# Minibinder design against a DUF4358 domain-containing protein

Target, a DUF4358 domain-containing protein from the Bacillus cereus group: MKRFLTSMFLLSIVLTGCSKTDINQISSSIESNKQSLSLQTLSDEEVTKLYSISKDEVSESIVKTTYTDVDIMEYAVFHVKNKDALENVKSKVGSRAKVIQKKINDLQRTNTSKNFKPVIVTKNEYVFFCIGENSESLKTGFLNGFEKKQDKK

Starting binder: QRLRATGQELPAAQARRIMAAYPEAAARRDEREERRVRRALGVEEGTELLVFRHLGALRAVVREGDRYTVYRLDEEQ

Modelled complex:
């Protein structure tokens, strides 16, 4: 059946568009768990600069962070291209988390008892990271983003 | 040279913390940059505006009554 490439080409396009997990659906689910801060979306260039994650390692990313260092909250979703890249992405996310932790500690010395613990979770070739006051709520939103219908058992 | 602006409403408490934390930015106003931002956003000279940089990119907060909108401004080709 290789001699009918034109028909296979059209079917290939349709299948690719229909079967993909939607990173935007995941991000929407994260955002639906109410947060008191407005976050900006980082460009691909900004994400590469801050996370040092190569486009060879991830196919898609969404990173949202506060507009200033006054209120620090960040979350990230990375779609990892393959299992071999997974550990590298997790390590680079860990390095970013340490940078943010240091900044929080330096800026909020009077609140040293409020040491925010970074959250890093993997599911279905996705790596999720967040840090900030609402991190457990955002984690729940990430995990729920893979559930499309509640009528499933 | 053109700036593309993307805006989002800020909760008032977040906006006030930003304004309080950047008194140096308010004191060191770059009038040329501020005029460039006002032109890009379509905001008049009387409208309260704070322009600052974060992560190396241009940002602005606009106050209109009780509403605060934050913008990120990106260079267009």

All structures and outcomes below were computed, and none was confirmed by experiment.

1. Leu10→Phe/Ala57→Val was predicted to bind far worse than the starting binder, which remained the template for further mutations. Leu10, in a binder loop, had only grazed target Ser38, and Ala57, in strand 3, had grazed target Glu46. The variant had no reliable placement on the target. Added bulk may have been the problem, but neither mutation could be blamed separately.

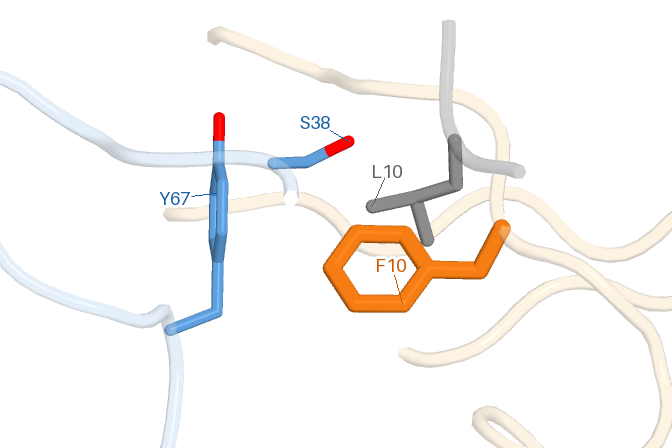
Leu10→Phe near target Ser38 and Tyr67, with the old side chain in gray, the new one in orange and target residues in blue. These views use one predicted model apiece and draw its polar contacts as dashes; the text goes by what most predictions agree on, which may be fewer bonds.

2. His54→Tyr was predicted to bind worse and was dropped. In binder strand 2, histidine had rested against target Tyr67 and Thr68. Tyrosine kept those contacts, reached Asp69 and hydrogen-bonded to the Thr68 backbone. The extra contacts did not explain the decline, though the larger ring may have fitted less comfortably.

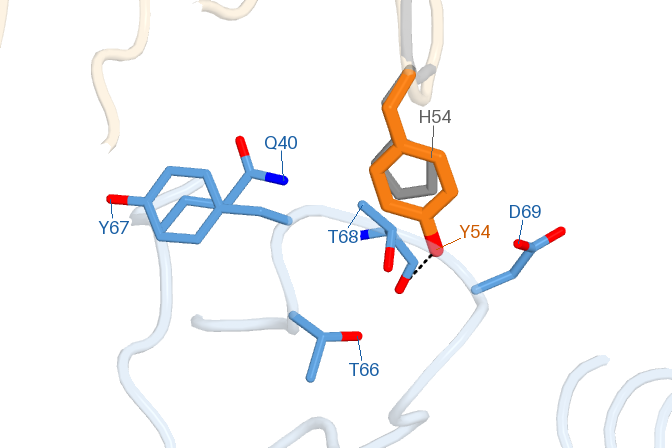
His54→Tyr with target Gln40 and residues Thr66 to Asp69.

3. With Leu55→Val/Arg72→Lys, predicted binding was worse, and the template stood. The binder's loop residue Leu55 had touched target Leu50, while Arg72, in strand 4, had hydrogen-bonded to target Gln40 and the Thr41 backbone and formed a salt bridge with Glu46. The variant's position was uncertain. Lysine keeps the charge but cannot reproduce arginine's spread of hydrogen bonds, a possible cost alongside the shorter side chain at 55.

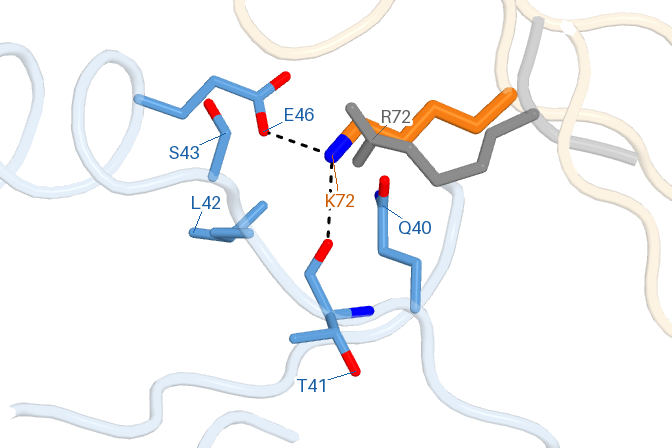
Arg72→Lys beside target Gln40, Thr41, Leu42, Ser43 and Glu46.

4. Ala26→Ser/Phe52→Trp was predicted to bind better and became the template. Binder loop position 26 made no lasting target contact with either residue. In strand 2, tryptophan preserved phenylalanine's packing against target Thr68 and added a hydrogen bond to the Tyr67 backbone. The indole NH offers a donor that phenylalanine lacks, but the gain belonged to the pair of mutations.

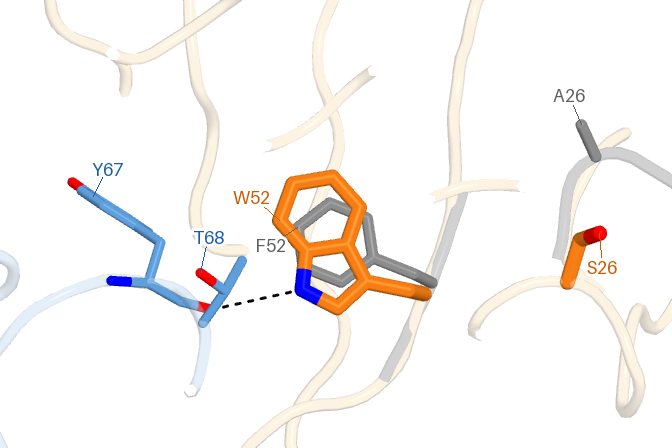
Phe52→Trp and Ala26→Ser, shown with target Tyr67 and Thr68.

5. Gln14→Glu/His54→Ser was predicted to bind far worse and was discarded. Gln14, in binder helix 1, had lain against target Leu37 and Ser38 and hydrogen-bonded to the Ser38 backbone. His54 had packed against target Tyr67 and Thr68, with hydrogen bonds to the Tyr67 backbone and Asp69. No dependable complex emerged, leaving it open whether the new charge or the lost ring mattered.

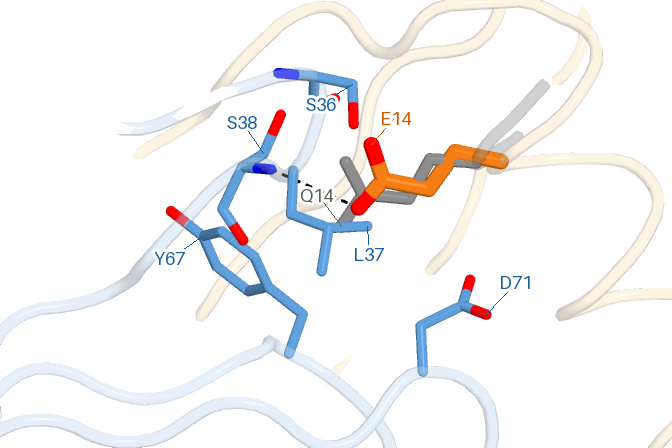
Gln14→Glu with target Ser36, Leu37, Ser38, Tyr67 and Asp71.

6. Gln14→Glu/Trp52→Phe left predicted binding about the same, so the template was kept. Glutamate retained glutamine's contacts and added a hydrogen bond to target Ser38. Phenylalanine still touched target Thr68 but lacked the bond to the Tyr67 backbone, and binder Glu9 lost its backbone bond to Ser38. Either the effects offset each other or neither mutation mattered much.

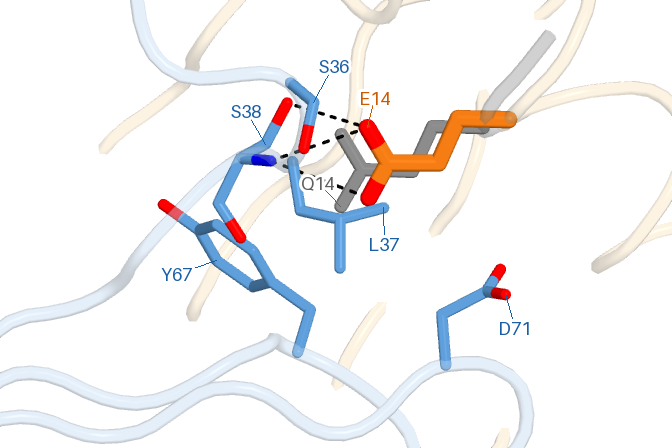
Gln14→Glu near target Ser36 to Ser38, Tyr67 and Asp71.

7. Arg59→Thr was predicted to bind better and was carried forward. In binder strand 3, arginine had hydrogen-bonded to target Gln40 and packed against Tyr67. Threonine kept only the packing, and binder His54 lost its bond to target Asp69. The contacts did not account for the gain, although a short, β-branched residue suits a strand and has less flexibility to lose on binding.

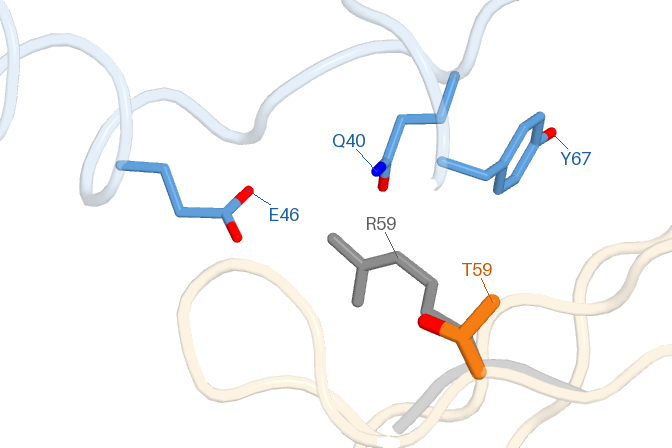
Arg59→Thr among target Gln40, Glu46 and Tyr67.

8. For His54→Ser alone, the prediction was far worse binding, and histidine stayed. Its ring had lain against target Tyr67 and Thr68, with a hydrogen bond to the Thr66 backbone. Serine bonded to the Tyr67 backbone and Asp69 but lost the packing, while binder Gln8 and Glu9 lost contacts with target Ser38 and Leu39. Polar bonds apparently could not replace the ring's fit, and this mutation may have been enough to explain variant 5.

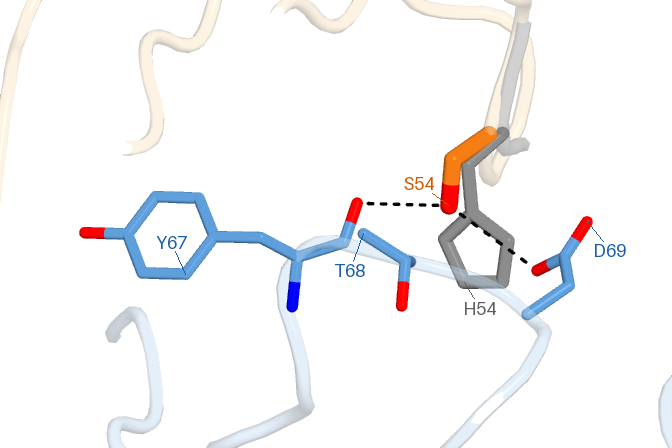
His54→Ser with target Tyr67, Thr68 and Asp69, the old binder overlaid on the new pose.

9. Gln14→Glu alone made no appreciable difference to predicted binding and was not adopted. The similarly shaped glutamate again held on to target Leu37 and Ser38 and added a bond to Ser38, while binder Gln8 lost its contacts with Ser38 and Leu39. This neutrality suggested that restoring Phe52 in variant 6 had also cost little, casting doubt on tryptophan's role in variant 4.

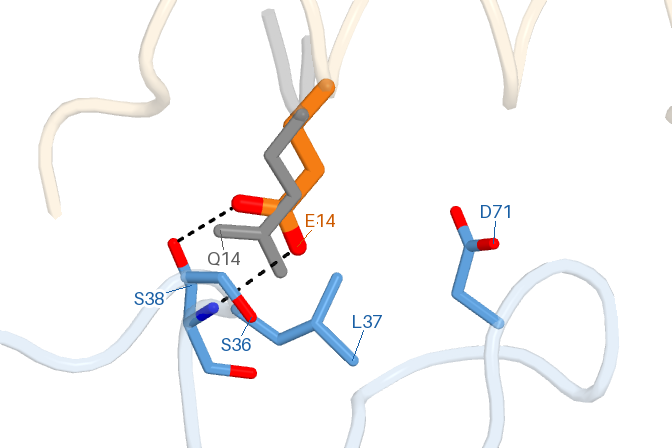
Gln14→Glu alongside target Ser36, Leu37, Ser38 and Asp71.

10. Pro11→Asp was predicted to bind worse, leaving the template unchanged. Both residues touched target Ser36 from the binder loop before helix 1, so the contacts offered no explanation. Proline restricts the backbone and may have helped hold this loop in shape.

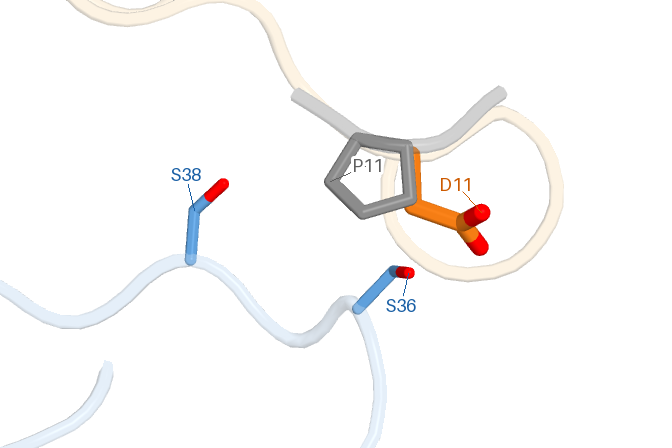
Pro11→Asp beside target Ser36 and Ser38.

11. His54→Asn was predicted to bind far worse and was set aside. Asparagine still touched target Tyr67, but its backbone hydrogen bond went to Tyr67 instead of Thr66, and packing against Thr68 disappeared. Binder Thr59 also lost contact with Tyr67. Together with the serine and tyrosine results, this suggested that the site favored histidine's particular size and shape over hydrogen-bonding ability alone.

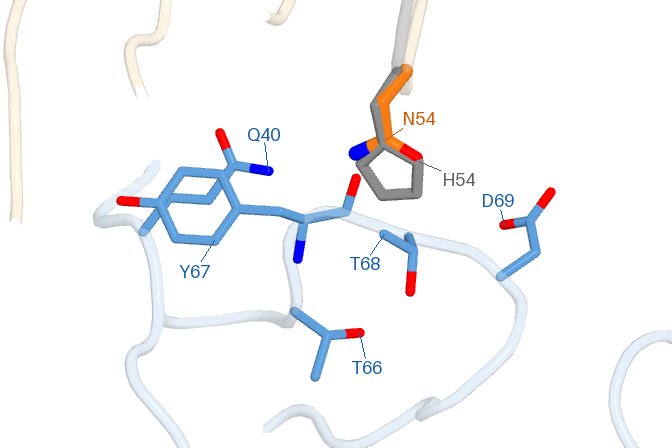
Asparagine replacing His54, with target Gln40 and Thr66 to Asp69.

12. Under Leu10→Ser/Gln14→Val, predicted binding was far worse, and neither mutation was kept. Binder Leu10 had merely brushed target Ser38, whereas Gln14 had packed against Leu37 and Ser38 and bonded to the Ser38 backbone. The variant could not be placed with confidence. Valine lacks the reach and polarity of glutamine or glutamate, but losing leucine could also have unsettled the binder loop.

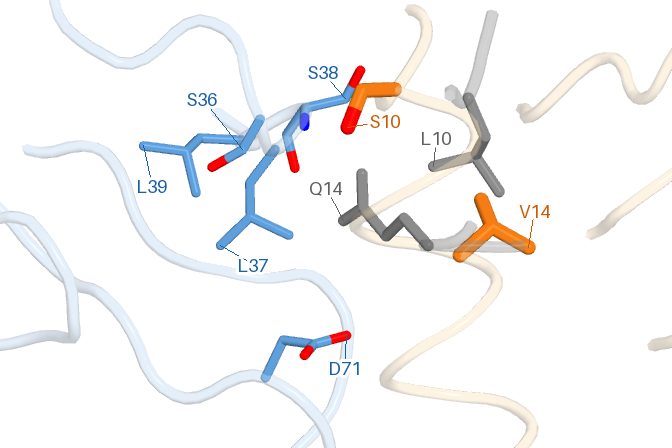
Gln14→Val and Leu10→Ser with target Ser36 to Leu39 and Asp71, the variant overlaid on the earlier design's pose.

13. Arg17→Tyr was predicted to bind far worse, so arginine remained. From binder helix 1, it had formed a salt bridge with target Asp71. Tyrosine packed against target Val70 and Asp71 and bonded to the Val70 backbone. Binder Ile18 and His54 gained contacts with Asp71 and Asp69 respectively, while Gln8 lost its bond to target Leu39. The new contacts apparently could not make up for the missing charge pair.

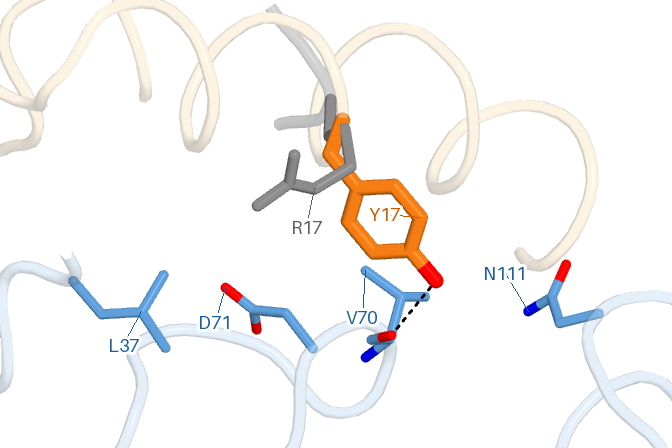
Arg17→Tyr with target Leu37, Val70, Asp71 and Asn111.

14. Gln8→Asn was predicted to bind better and became the new template. In binder strand 1, glutamine had touched and hydrogen-bonded to target Ser38 and bonded to the Leu39 backbone. Asparagine kept the Leu39 bond and exchanged the Ser38 contacts for a hydrogen bond to Tyr67. The shorter amide may have been better placed to bridge these two target loops.

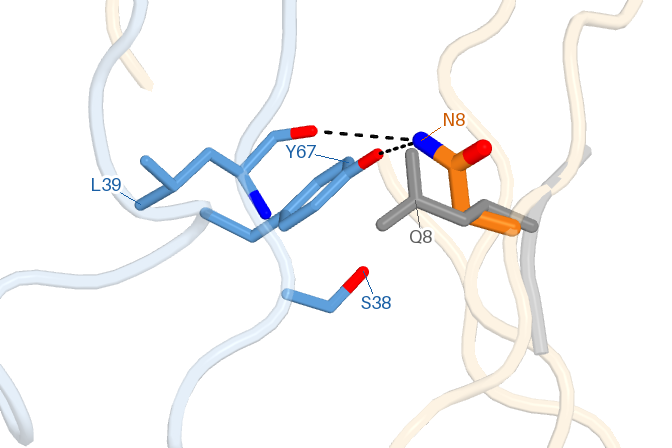
Gln8→Asn with target Ser38, Leu39 and Tyr67.

15. Ile18→Tyr/Leu55→Lys was predicted to bind far worse and was not retained. In binder helix 1, isoleucine had touched target Thr68; tyrosine also reached Tyr67, Val70 and Asp71 and bonded to the Tyr67 backbone. Binder Leu55 had lightly contacted target Leu42, Glu46, Leu50 and Thr65, whereas lysine paired with Glu74 but sat near the like-charged Arg96. Binder Pro11 and Gln14 gained packing, and His54 lost its bond to target Thr66. Crowding or repulsion could have been responsible.

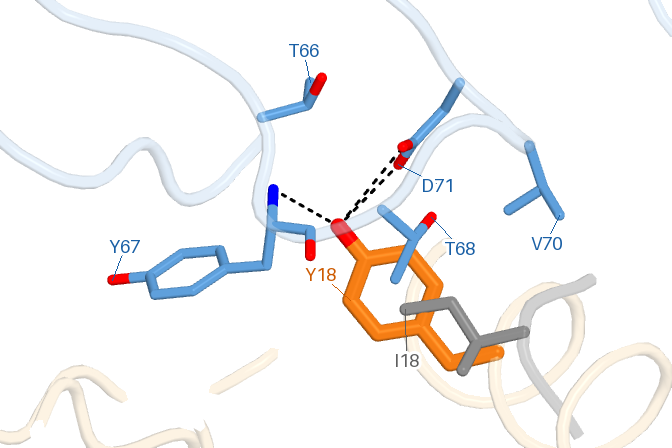
Ile18→Tyr with target Thr66, Tyr67, Thr68, Val70 and Asp71.

16. With Ile18→Arg, the binder was predicted to bind far worse, and the template stood. Isoleucine had packed against target Thr68, but the arginine variant had no trustworthy binding position. As the tyrosine variant had hinted, this site probably suited a compact hydrophobic side chain better than a large polar one.

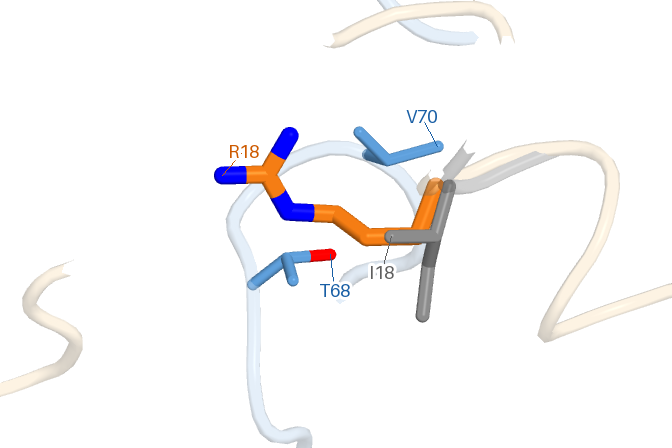
Ile18→Arg with target Thr68 and Val70, the variant overlaid on the earlier design's pose.

The best design was variant 14, carrying Gln8→Asn/Ala26→Ser/Phe52→Trp/Arg59→Thr. It was predicted to bind far better than the starting binder, with a confidently modelled interface.

Final binder: QRLRATGNELPAAQARRIMAAYPEASARRDEREERRVRRALGVEEGTELLVWRHLGALTAVVREGDRYTVYRLDEEQ

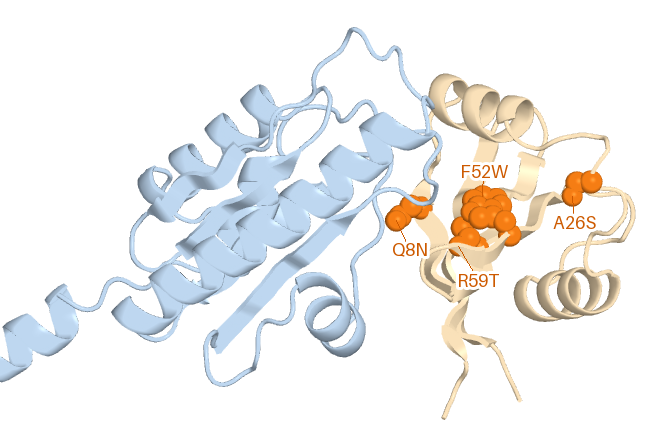
The final complex, with the target in pale blue, the binder in pale orange and side chains that differ from the start as orange spheres.

The predictions favored a close fit around the target's Thr66 to Asp71 loop. This meant histidine at binder position 54, compact hydrophobic Ile18 against target Thr68, and positively charged Arg17 opposite target Asp71. Threonine outperformed arginine at binder position 59, beside target Tyr67, and either tryptophan or phenylalanine appeared acceptable at 52. Binder Ala21 and Val70 added nonpolar packing against target Val70 and Tyr67 respectively, though neither was varied.

Along target Leu37 to Gln40, the predictions favored a short amide at binder position 8, glutamine or glutamate at 14, and proline over aspartate at 11. The final model also retained the backbone bond from binder Glu9 to target Ser38 and the links from binder Arg72 to target Gln40 and Glu46. The changes to avoid were shrinking or enlarging His54, removing the charge at 17 and placing a large polar residue at 18. Replacements of binder Leu10, Leu55, Ala57 and Arg72 fared poorly too, but were tested only in pairs. Additional contacts alone were no guarantee of better predicted binding.